# Minibinder changes against a Curtobacterium 3-hydroxyacyl-CoA dehydrogenase

The target was 3-hydroxyacyl-CoA dehydrogenase from Curtobacterium, possibly a single domain of it.

Target sequence: MAEQARRVGDVAGRVEPPRLTVVPPPNDVEETARALGLCVAEILTGAREVDSIARWITDEVHRHLQQRAAIASRSRQLGGRSRARALLRVGSVIVCRPADGVAEATVIVHTRSHARAVAMRLEERQGRWRATAVGVL

Starting binder sequence: MRRVVISGRTRYGPFSIVLPDDNPSLIRILRNIEAAFEAEYSSREEREELLEFLERIERALERLGMEEALRAIRVIIRELRR

Structure prediction before any mutation:
Amino acid sequence: MAEQARRVGDVAGRVEPPRLTVVPPPNDVEETARALGLCVAEILTGAREVDSIARWITDEVHRHLQQRAAIASRSRQLGGRSRARALLRVGSVIVCRPADGVAEATVIVHTRSHARAVAMRLEERQGRWRATAVGVL
Amino acid sequence: MRRVVISGRTRYGPFSIVLPDDNPSLIRILRNIEAAFEAEYSSREEREELLEFLERIERALERLGMEEALRAIRVIIRELRR
């Protein structure tokens, strides 16, 4: 199966995230990565809306996750599988900090049958960590 | 910061990942992915899924001319096939 690759810059224009949930940012970037990794996995199962994490991700990541969630939703409908009972468990979290205010994390999230990796780049701005890139394997 | 968006499908489903467009950052991310899977004592099926994903990324990196990252991902793929 062929794959696509393209170079893009940062997304111009930023939508201010809605205040959907008031959760204090973790003091620890590892805990931020763990929470986001789980949330991203939940989004792909349909159990969570992308907007629920909007304040923790850039507009580019938001658009990327919306696209991934739509693809996953179509696949579930075609397969006829129920997702209401999917149990997700966070496994390993690996974080490196290549620069001040930058972290690169991978979070393993287990389903009943297999594991997925959520890879992310996090950047600190004004005392908050936000995901500026996300990939789900 | 410039980004590379790599997307496609494997027999295990669709994938899409946004990666930095520079070799040192990309190599760190790929090594993180490998390390996270090693820490999980992944099953053979999970390792095969990772391998197919990495092979798609490898082909994309080749087309993009990212030589240092390409060499690194090839080493990772060879080790996972062990």
């Amino acid at each position: 199966m062929a794959e696509q690759a393209r170079r893009v810059g940062d997304v111009a224009g930023r939508v201010e995230p809605p205040r959907l949930t008031v959760v204090p940012p973790p003091n620890d970037v590892e805990e931020t990565a763990r929470a986001l990794g789980l949330c991203v996995a939940e989004i792909l199962t349909g159990a969570r809306e992308v907007d629920s994490i909007a304040r923790w991700i850039t507009d580019e990541v938001h658009r990327h996750l919306q696209q991934r969630a739509a693809i996953a939703s179509r696949s579930r409908q075609l397969g006829g599988r129920s997702r209401a009972r999917a149990l997700l468990r966070v496994g390993s979290v690996i974080v490196c900090r290549p620069a001040d205010g930058v972290a690169e994390a991978t979070v393993i999230v287990h389903t009943r049958s297999h594991a997925r990796a959520v890879a992310m780049r996090l950047e600190e701005r004004q005392g908050r960590w936000r995901a500026t890139a996300v990939g789900v394997l | 910061m410039r980004r590379v968006v790599i997307s496609g499908r494997t027999r295990y489903g669709p994938f899409s990942i946004v990666l930095p467009d520079d070799n040192p950052s990309l190599i760190r991310i790929l090594r993180n992915i490998e390390a996270a899977f090693e820490a999980e004592y992944s099953s053979r099926e999970e390792r095969e899924e990772l391998l197919e994903f990495l092979e798609r990324i490898e082909r994309a990196l080749e087309r993009l001319g990212m030589e240092e990252a390409l060499r690194a991902i090839r080493v990772i793929i060879r080790e996972l096939r062990r």

All complexes and binding outcomes described here were computed, not measured.

## Phenylalanine in place of Arg3, leucine in place of Met66

Binder Arg3 lay in the first strand and Met66 in a loop, with no assignable contacts because the starting design could not be placed reliably on the target. The pair was predicted to be neutral, and placement stayed uncertain.

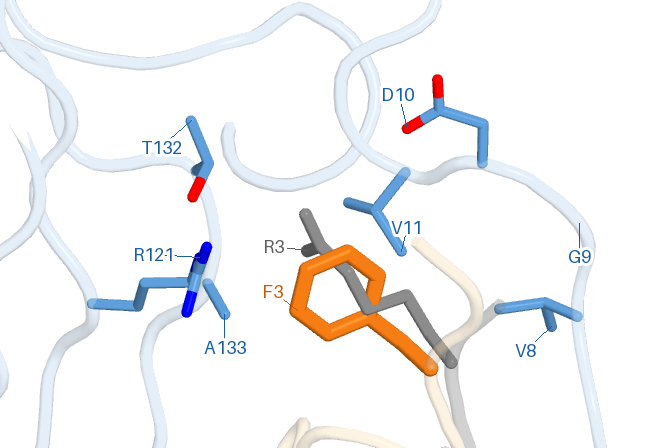
Phenylalanine (orange) in place of Arg3 (gray), with target residues including Val8, Asp10 and Arg121 in blue. Each close-up shows one of several predicted models, with close polar atoms joined by dashes; some don't hold up in repeat predictions, and the text doesn't count them.

## Tyrosine in place of Ser16, leucine in place of Glu40

Neither Ser16, in the binder's second strand, nor Glu40, in its first helix, had dependable partners. The mutant came out behind in the prediction. Both changes removed polarity or added bulk, but the models were too uncertain to show why that mattered.

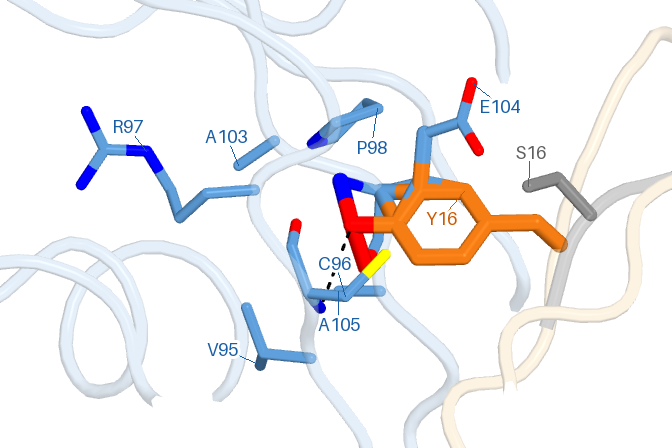
Tyrosine in place of Ser16, old binder overlaid on the new pose, with target Cys96, Pro98 and Glu104.

## Isoleucine in place of Val4, leucine in place of Ile33

Binder Val4 (first strand) and Ile33 (first helix) likewise lacked known contacts. These conservative changes were computed to be unfavorable, with no trustworthy complex to explain it.

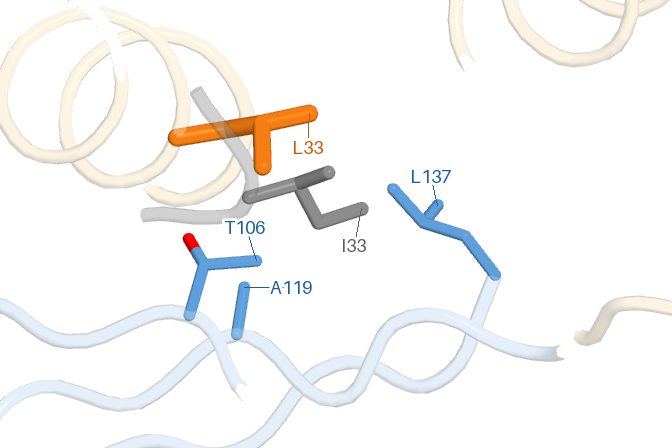
Leucine in place of Ile33, old binder overlaid on the new pose, with target Thr106, Ala119 and Leu137.

## Phenylalanine in place of Gly8, tyrosine in place of Val18

Gly8 and Val18 sat one in each binder strand, their partners unknown. Adding the aromatic rings was predicted to be deleterious. Docking remained unresolved, so the starting design was still the baseline.

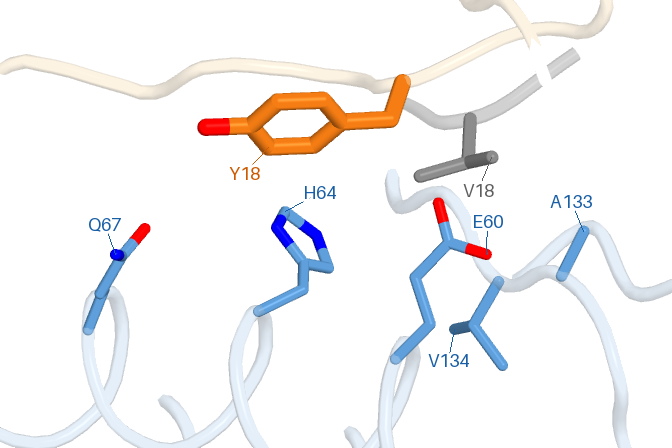
Tyrosine in place of Val18, with target Glu60, His64 and Val134.

## Serine in place of Arg3, glutamate in place of Val5, arginine in place of Glu49

Binder Arg3 and Val5 belonged to the first strand and Glu49 to the second helix, none with established contacts. This mutant came out far ahead in the prediction and became the baseline.

A credible complex now emerged. Ser3 grazed target Glu60, Glu5 brushed target His64 and Gln67, and Arg49 lightly met target His114 to Arg116 and Leu137. Redistributed charge may have favored one orientation, though such faint contacts explained little and no change could be credited alone.

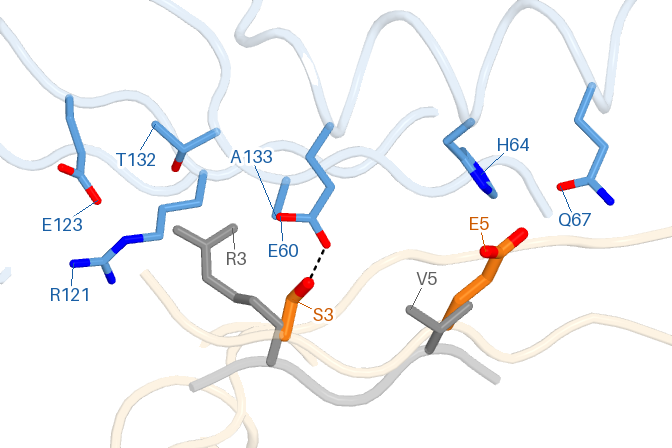
Serine in place of Arg3 and glutamate in place of Val5, with target Glu60, His64 and Gln67.

## Leucine in place of Val18, glutamine in place of Asn32

Binder Val18 rested on target His64 and Ala133 and paired its backbone with Val134. Asn32, in the first helix, touched target Ile94 and hydrogen-bonded to Thr106 and the Glu104 backbone. The changes were computed to be strongly favorable, and both were carried forward.

Leu18 kept the pairing and packed against target Glu60, Val61 and His64. Gln32 added packing and backbone hydrogen bonds at target Ala105 and Thr106. Each side chain was a carbon longer, and the extra reach plausibly improved the fit. The binder's first strand also paired with target Arg6 and Val8, and Glu5 formed a salt bridge to that arginine.

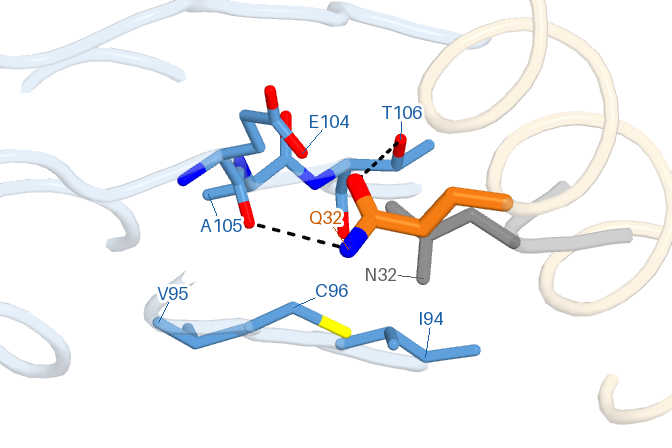
Glutamine in place of Asn32, with target Ile94, Glu104, Ala105 and Thr106.

## Serine in place of Glu5, isoleucine in place of Ser16

Binder Glu5 had salt bridges to target Arg6 and Arg63 and a hydrogen bond to His64. Ser16 bonded to the same histidine and paired with target Val136. The mutant was predicted to be severely deleterious and could no longer be placed reliably. Serine cannot form salt bridges, nor isoleucine side-chain hydrogen bonds, so either loss could have been responsible.

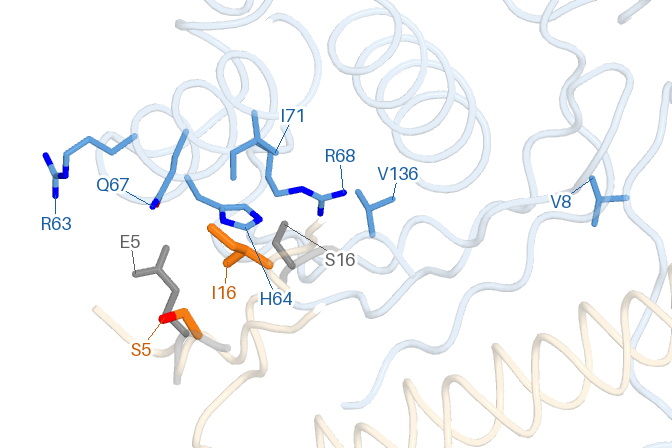
Isoleucine in place of Ser16 and serine in place of Glu5, with target Arg63, His64 and Arg68.

## Arginine in place of Ser7, valine in place of Leu19

Binder Ser7 paired its backbone with target Gln4, while Leu19, in the second strand, skimmed target Ala133 to Gly135. In the prediction this mutant fell far behind. The binder shifted: Arg7 bonded to target Gln67, Val19 only grazed Ala133, and first-strand pairing was lost. That lost pairing probably outweighed the new bond.

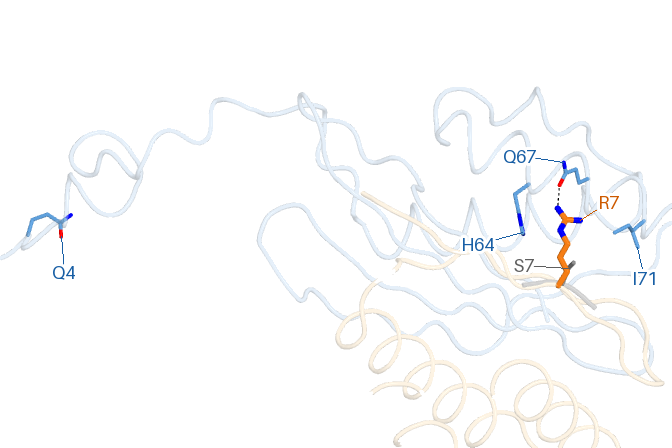
Arginine in place of Ser7, with target Gln4, His64 and Gln67.

## Serine in place of Arg2, lysine in place of Arg63

Arg2, near the binder's N-terminus, brushed target Val8 and Asp10. Binder Arg63, in the second helix, held target Glu3 by a salt bridge and a bond to its backbone. The pair was computed to be highly unfavorable.

Neither new residue kept a stable contact, and binder Arg59 and Leu64 lost their bonds to target Glu3 and Arg7. Lysine retained the charge, so arginine's branched hydrogen-bonding group may have mattered, although the Arg2 change could also have contributed.

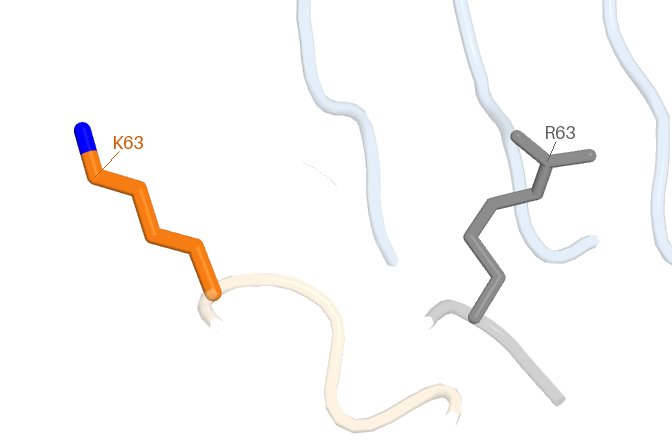
Lysine in place of Arg63, old binder overlaid on the new pose, with no target residue close enough to draw.

## Tyrosine in place of Arg28, leucine in place of Glu40

In the binder's first helix, Arg28 touched target Pro98 and formed a salt bridge with Glu104. Glu40 hydrogen-bonded to target Ser92 and His110 and packed on Gly91 and Ile108. The prediction put this mutant far behind. It docked differently, with both new residues disengaged, probably because polar anchors at both ends of the helix had gone.

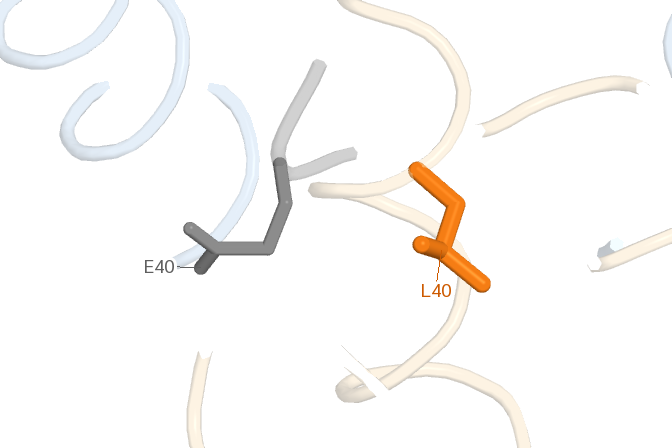
Leucine in place of Glu40, old binder overlaid on the new pose, with no target residue close enough to draw.

## Aspartate in place of Val4, phenylalanine in place of Ile17, tyrosine in place of Glu40

Binder Val4 grazed target Arg6, Ile17 in the second strand lay on target Gly135, and Glu40 held target Ser92 and His110. The combination was predicted to be strongly deleterious.

In the altered pose, Asp4 and Phe17 had no lasting contacts and Tyr40 bonded to the backbone of target Ala115. Every mutant lacking Glu40 had fared poorly, suggesting a need for its carboxylate, but it was never changed alone.

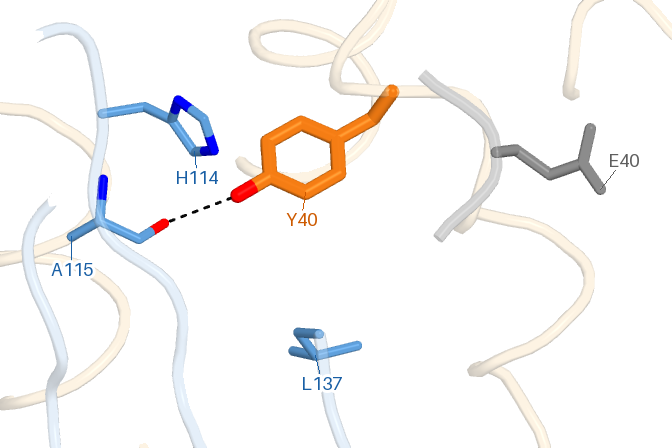
Tyrosine in place of Glu40, with target His114, Ala115 and Leu137.

## Arginine in place of Glu46, proline in place of Ile57

In the binder's second helix, Glu46 bonded to the backbone of target Ala115 and Ile57 brushed Leu137. These changes were computed to be very unfavorable. Both positions lost contact, and first-strand pairing with target Arg6 and Val8 disappeared despite a few gains elsewhere. Proline may have distorted the helix, and the charge reversal may have added to the cost.

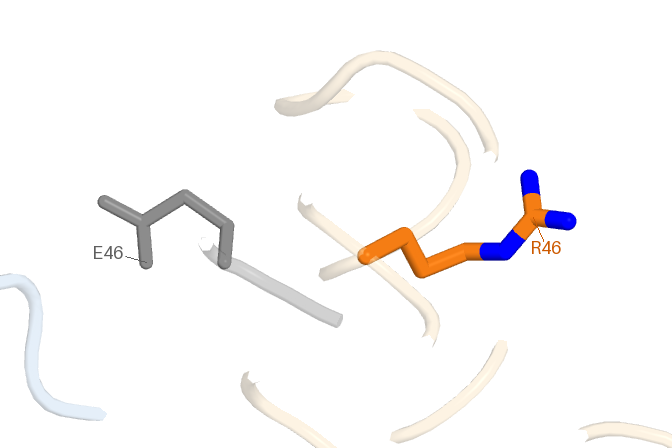
Arginine in place of Glu46, old binder overlaid on the new pose, with no target residue close enough to draw.

## Phenylalanine in place of Ile17, tryptophan in place of Leu19

Binder Ile17 covered target Gly135, whereas Leu19 only skimmed Ala133 to Gly135. The mutant was predicted to be beneficial and became the baseline.

Phe17 still lay on the glycine, but Trp19 spread across target Glu104, Ala119, Met120, Arg121, Ala133 and Val134. Its broad ring probably covered surface that leucine could not, though the two changes were not separated. Binder Ser25 gained a bond to target Glu104, while Arg28 and Ile29 stopped packing there.

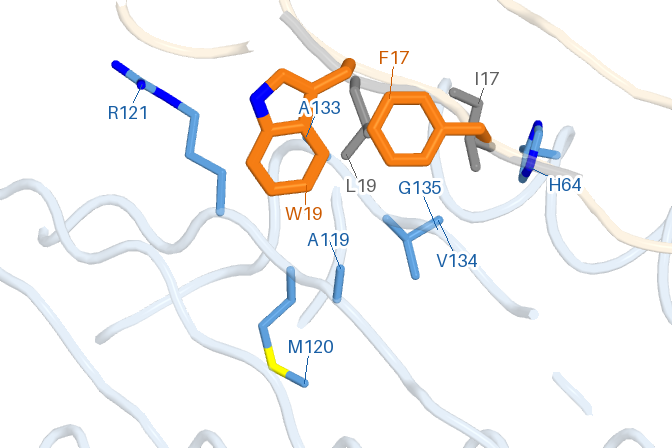
Tryptophan in place of Leu19 and phenylalanine in place of Ile17, with target Ala119, Arg121 and Gly135.

## Histidine in place of Ser16, methionine in place of Leu18

Binder Ser16 bonded to target His64, touched Arg68 and paired with Val136, while Leu18 packed on target Glu60, Val61 and His64. The mutant came out level in the prediction and was not kept. His16 preserved the hydrogen bond and pairing, and Met18 met the same partners as leucine, which likely explained the tolerance.

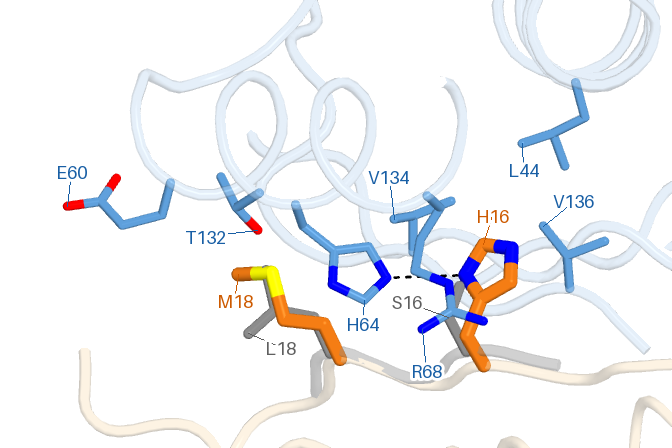
Methionine in place of Leu18 and histidine in place of Ser16, with target Glu60, His64 and Arg68.

## Methionine in place of Phe37, phenylalanine in place of Met66

Phe37, in the binder's first helix, packed on target Ala117 and Leu137, and Met66 grazed target Arg7. The exchange was computed to be neutral, leaving the baseline unchanged. Met37 traded target Leu137 for Ile108 and Phe66 settled on Arg7, while binder Tyr41 lost packing on target His110 and Ala115. Gains and losses apparently balanced.

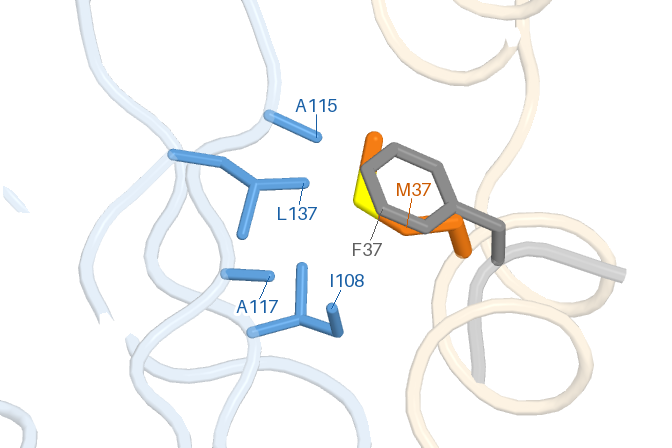
Methionine in place of Phe37, with target Ile108, Ala117 and Leu137.

## Asparagine in place of Ser7, aspartate in place of Glu46

Binder Ser7 paired with target Gln4, and Glu46 now only brushed target His114 and Ala115. Predicted to be neutral, these changes were not adopted. Asn7 kept the backbone pairing. Asp46 sat closer and bonded to the backbone of target Ala115, a gain perhaps offset by lost packing from binder Ile33 and Tyr41.

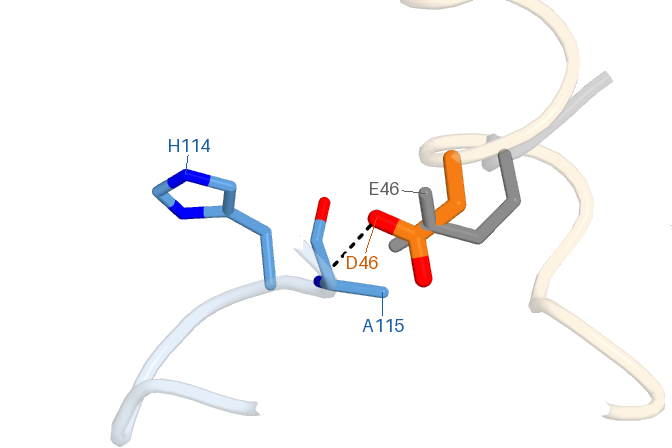
Aspartate in place of Glu46, with target His114 and Ala115.

## Leucine in place of Asp21, methionine in place of Arg49

Asp21, in a binder loop, formed a salt bridge with target Arg7. Binder Arg49 bonded to the backbones of target Ala115 and Leu137 but sat near the like-charged Arg116. The prediction placed the mutant about even with the baseline, which stayed. Leu21 disengaged and Met49 packed on target Leu137. Relief of repulsion may have compensated for the missing polar bonds.

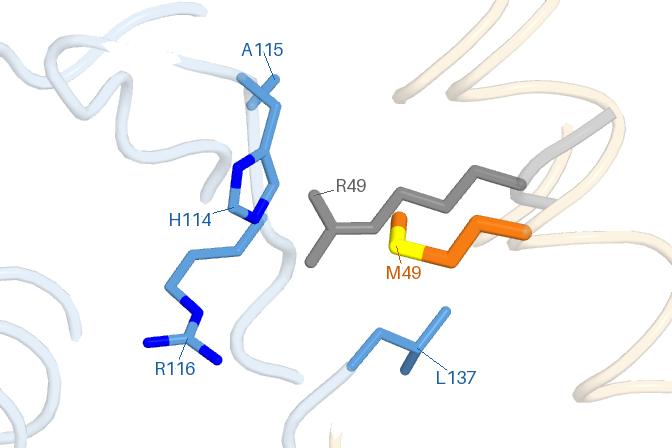
Methionine in place of Arg49, with target Ala115, Arg116 and Leu137.

## Glutamine in place of Ser16, valine in place of Trp19, glutamine in place of Leu64

Binder Ser16 held target His64 and Val136, and Trp19 covered the patch around target Ala119 and Arg121. Leu64, in the binder's second helix, packed along target Ala5 to Arg7. Together the changes were computed to be strongly unfavorable.

The binder shifted, Gln16 lost the hydrogen bond and pairing, Val19 merely grazed target Ala133, and Gln64 disengaged. Valine again seemed too short at position 19, but all three sites had weakened.

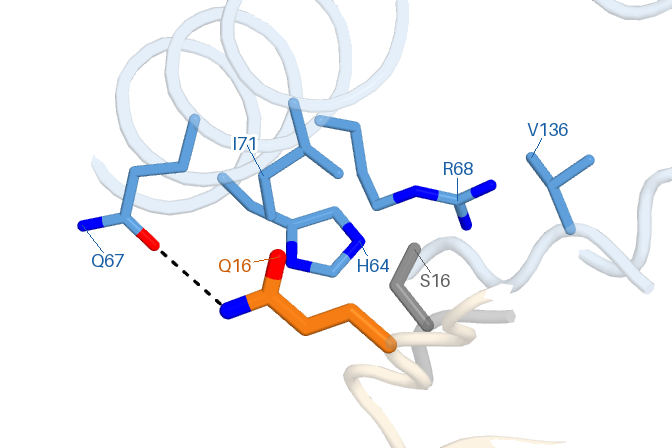
Glutamine in place of Ser16, with target His64, Arg68 and Val136.

## The best design and what the predictions favor

The best design carried Ser3, Glu5, Phe17, Leu18, Trp19, Gln32 and Arg49. It came out far ahead of the start in the prediction, with a confidently modeled interface.

Final binder sequence: MRSVEISGRTRYGPFSFLWPDDNPSLIRILRQIEAAFEAEYSSREERERLLEFLERIERALERLGMEEALRAIRVIIRELRR

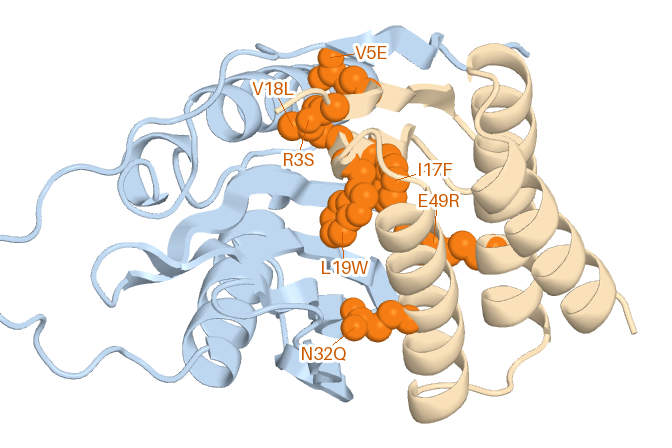
The final complex, target pale blue and binder pale orange, with side chains that differ from the start as orange spheres.

The predictions favored backbone pairing on both binder strands: positions 3, 5 and 7 with target Val8, Arg6 and Gln4, and positions 16 and 18 with target Val136 and Val134. On those strands they favored glutamate at 5 near target Arg6 and Arg63, serine or histidine at 16 to bond with target His64, leucine or methionine at 18, and a broad aromatic ring at 19.

In the binder's helices they favored Arg28 opposite target Glu104, Gln32 reaching target Thr106, and Glu40 holding target Ser92 and His110. Hydrophobic side chains suited positions 33, 37 and 64, and Arg63 suited target Glu3. Binder positions 21 and 49 appeared more forgiving.

The models argued against removing those polar anchors, shrinking position 19, putting arginine at 7 or 46, or placing proline within the second helix. Because every mutant combined changes, each single-position preference remained an inference.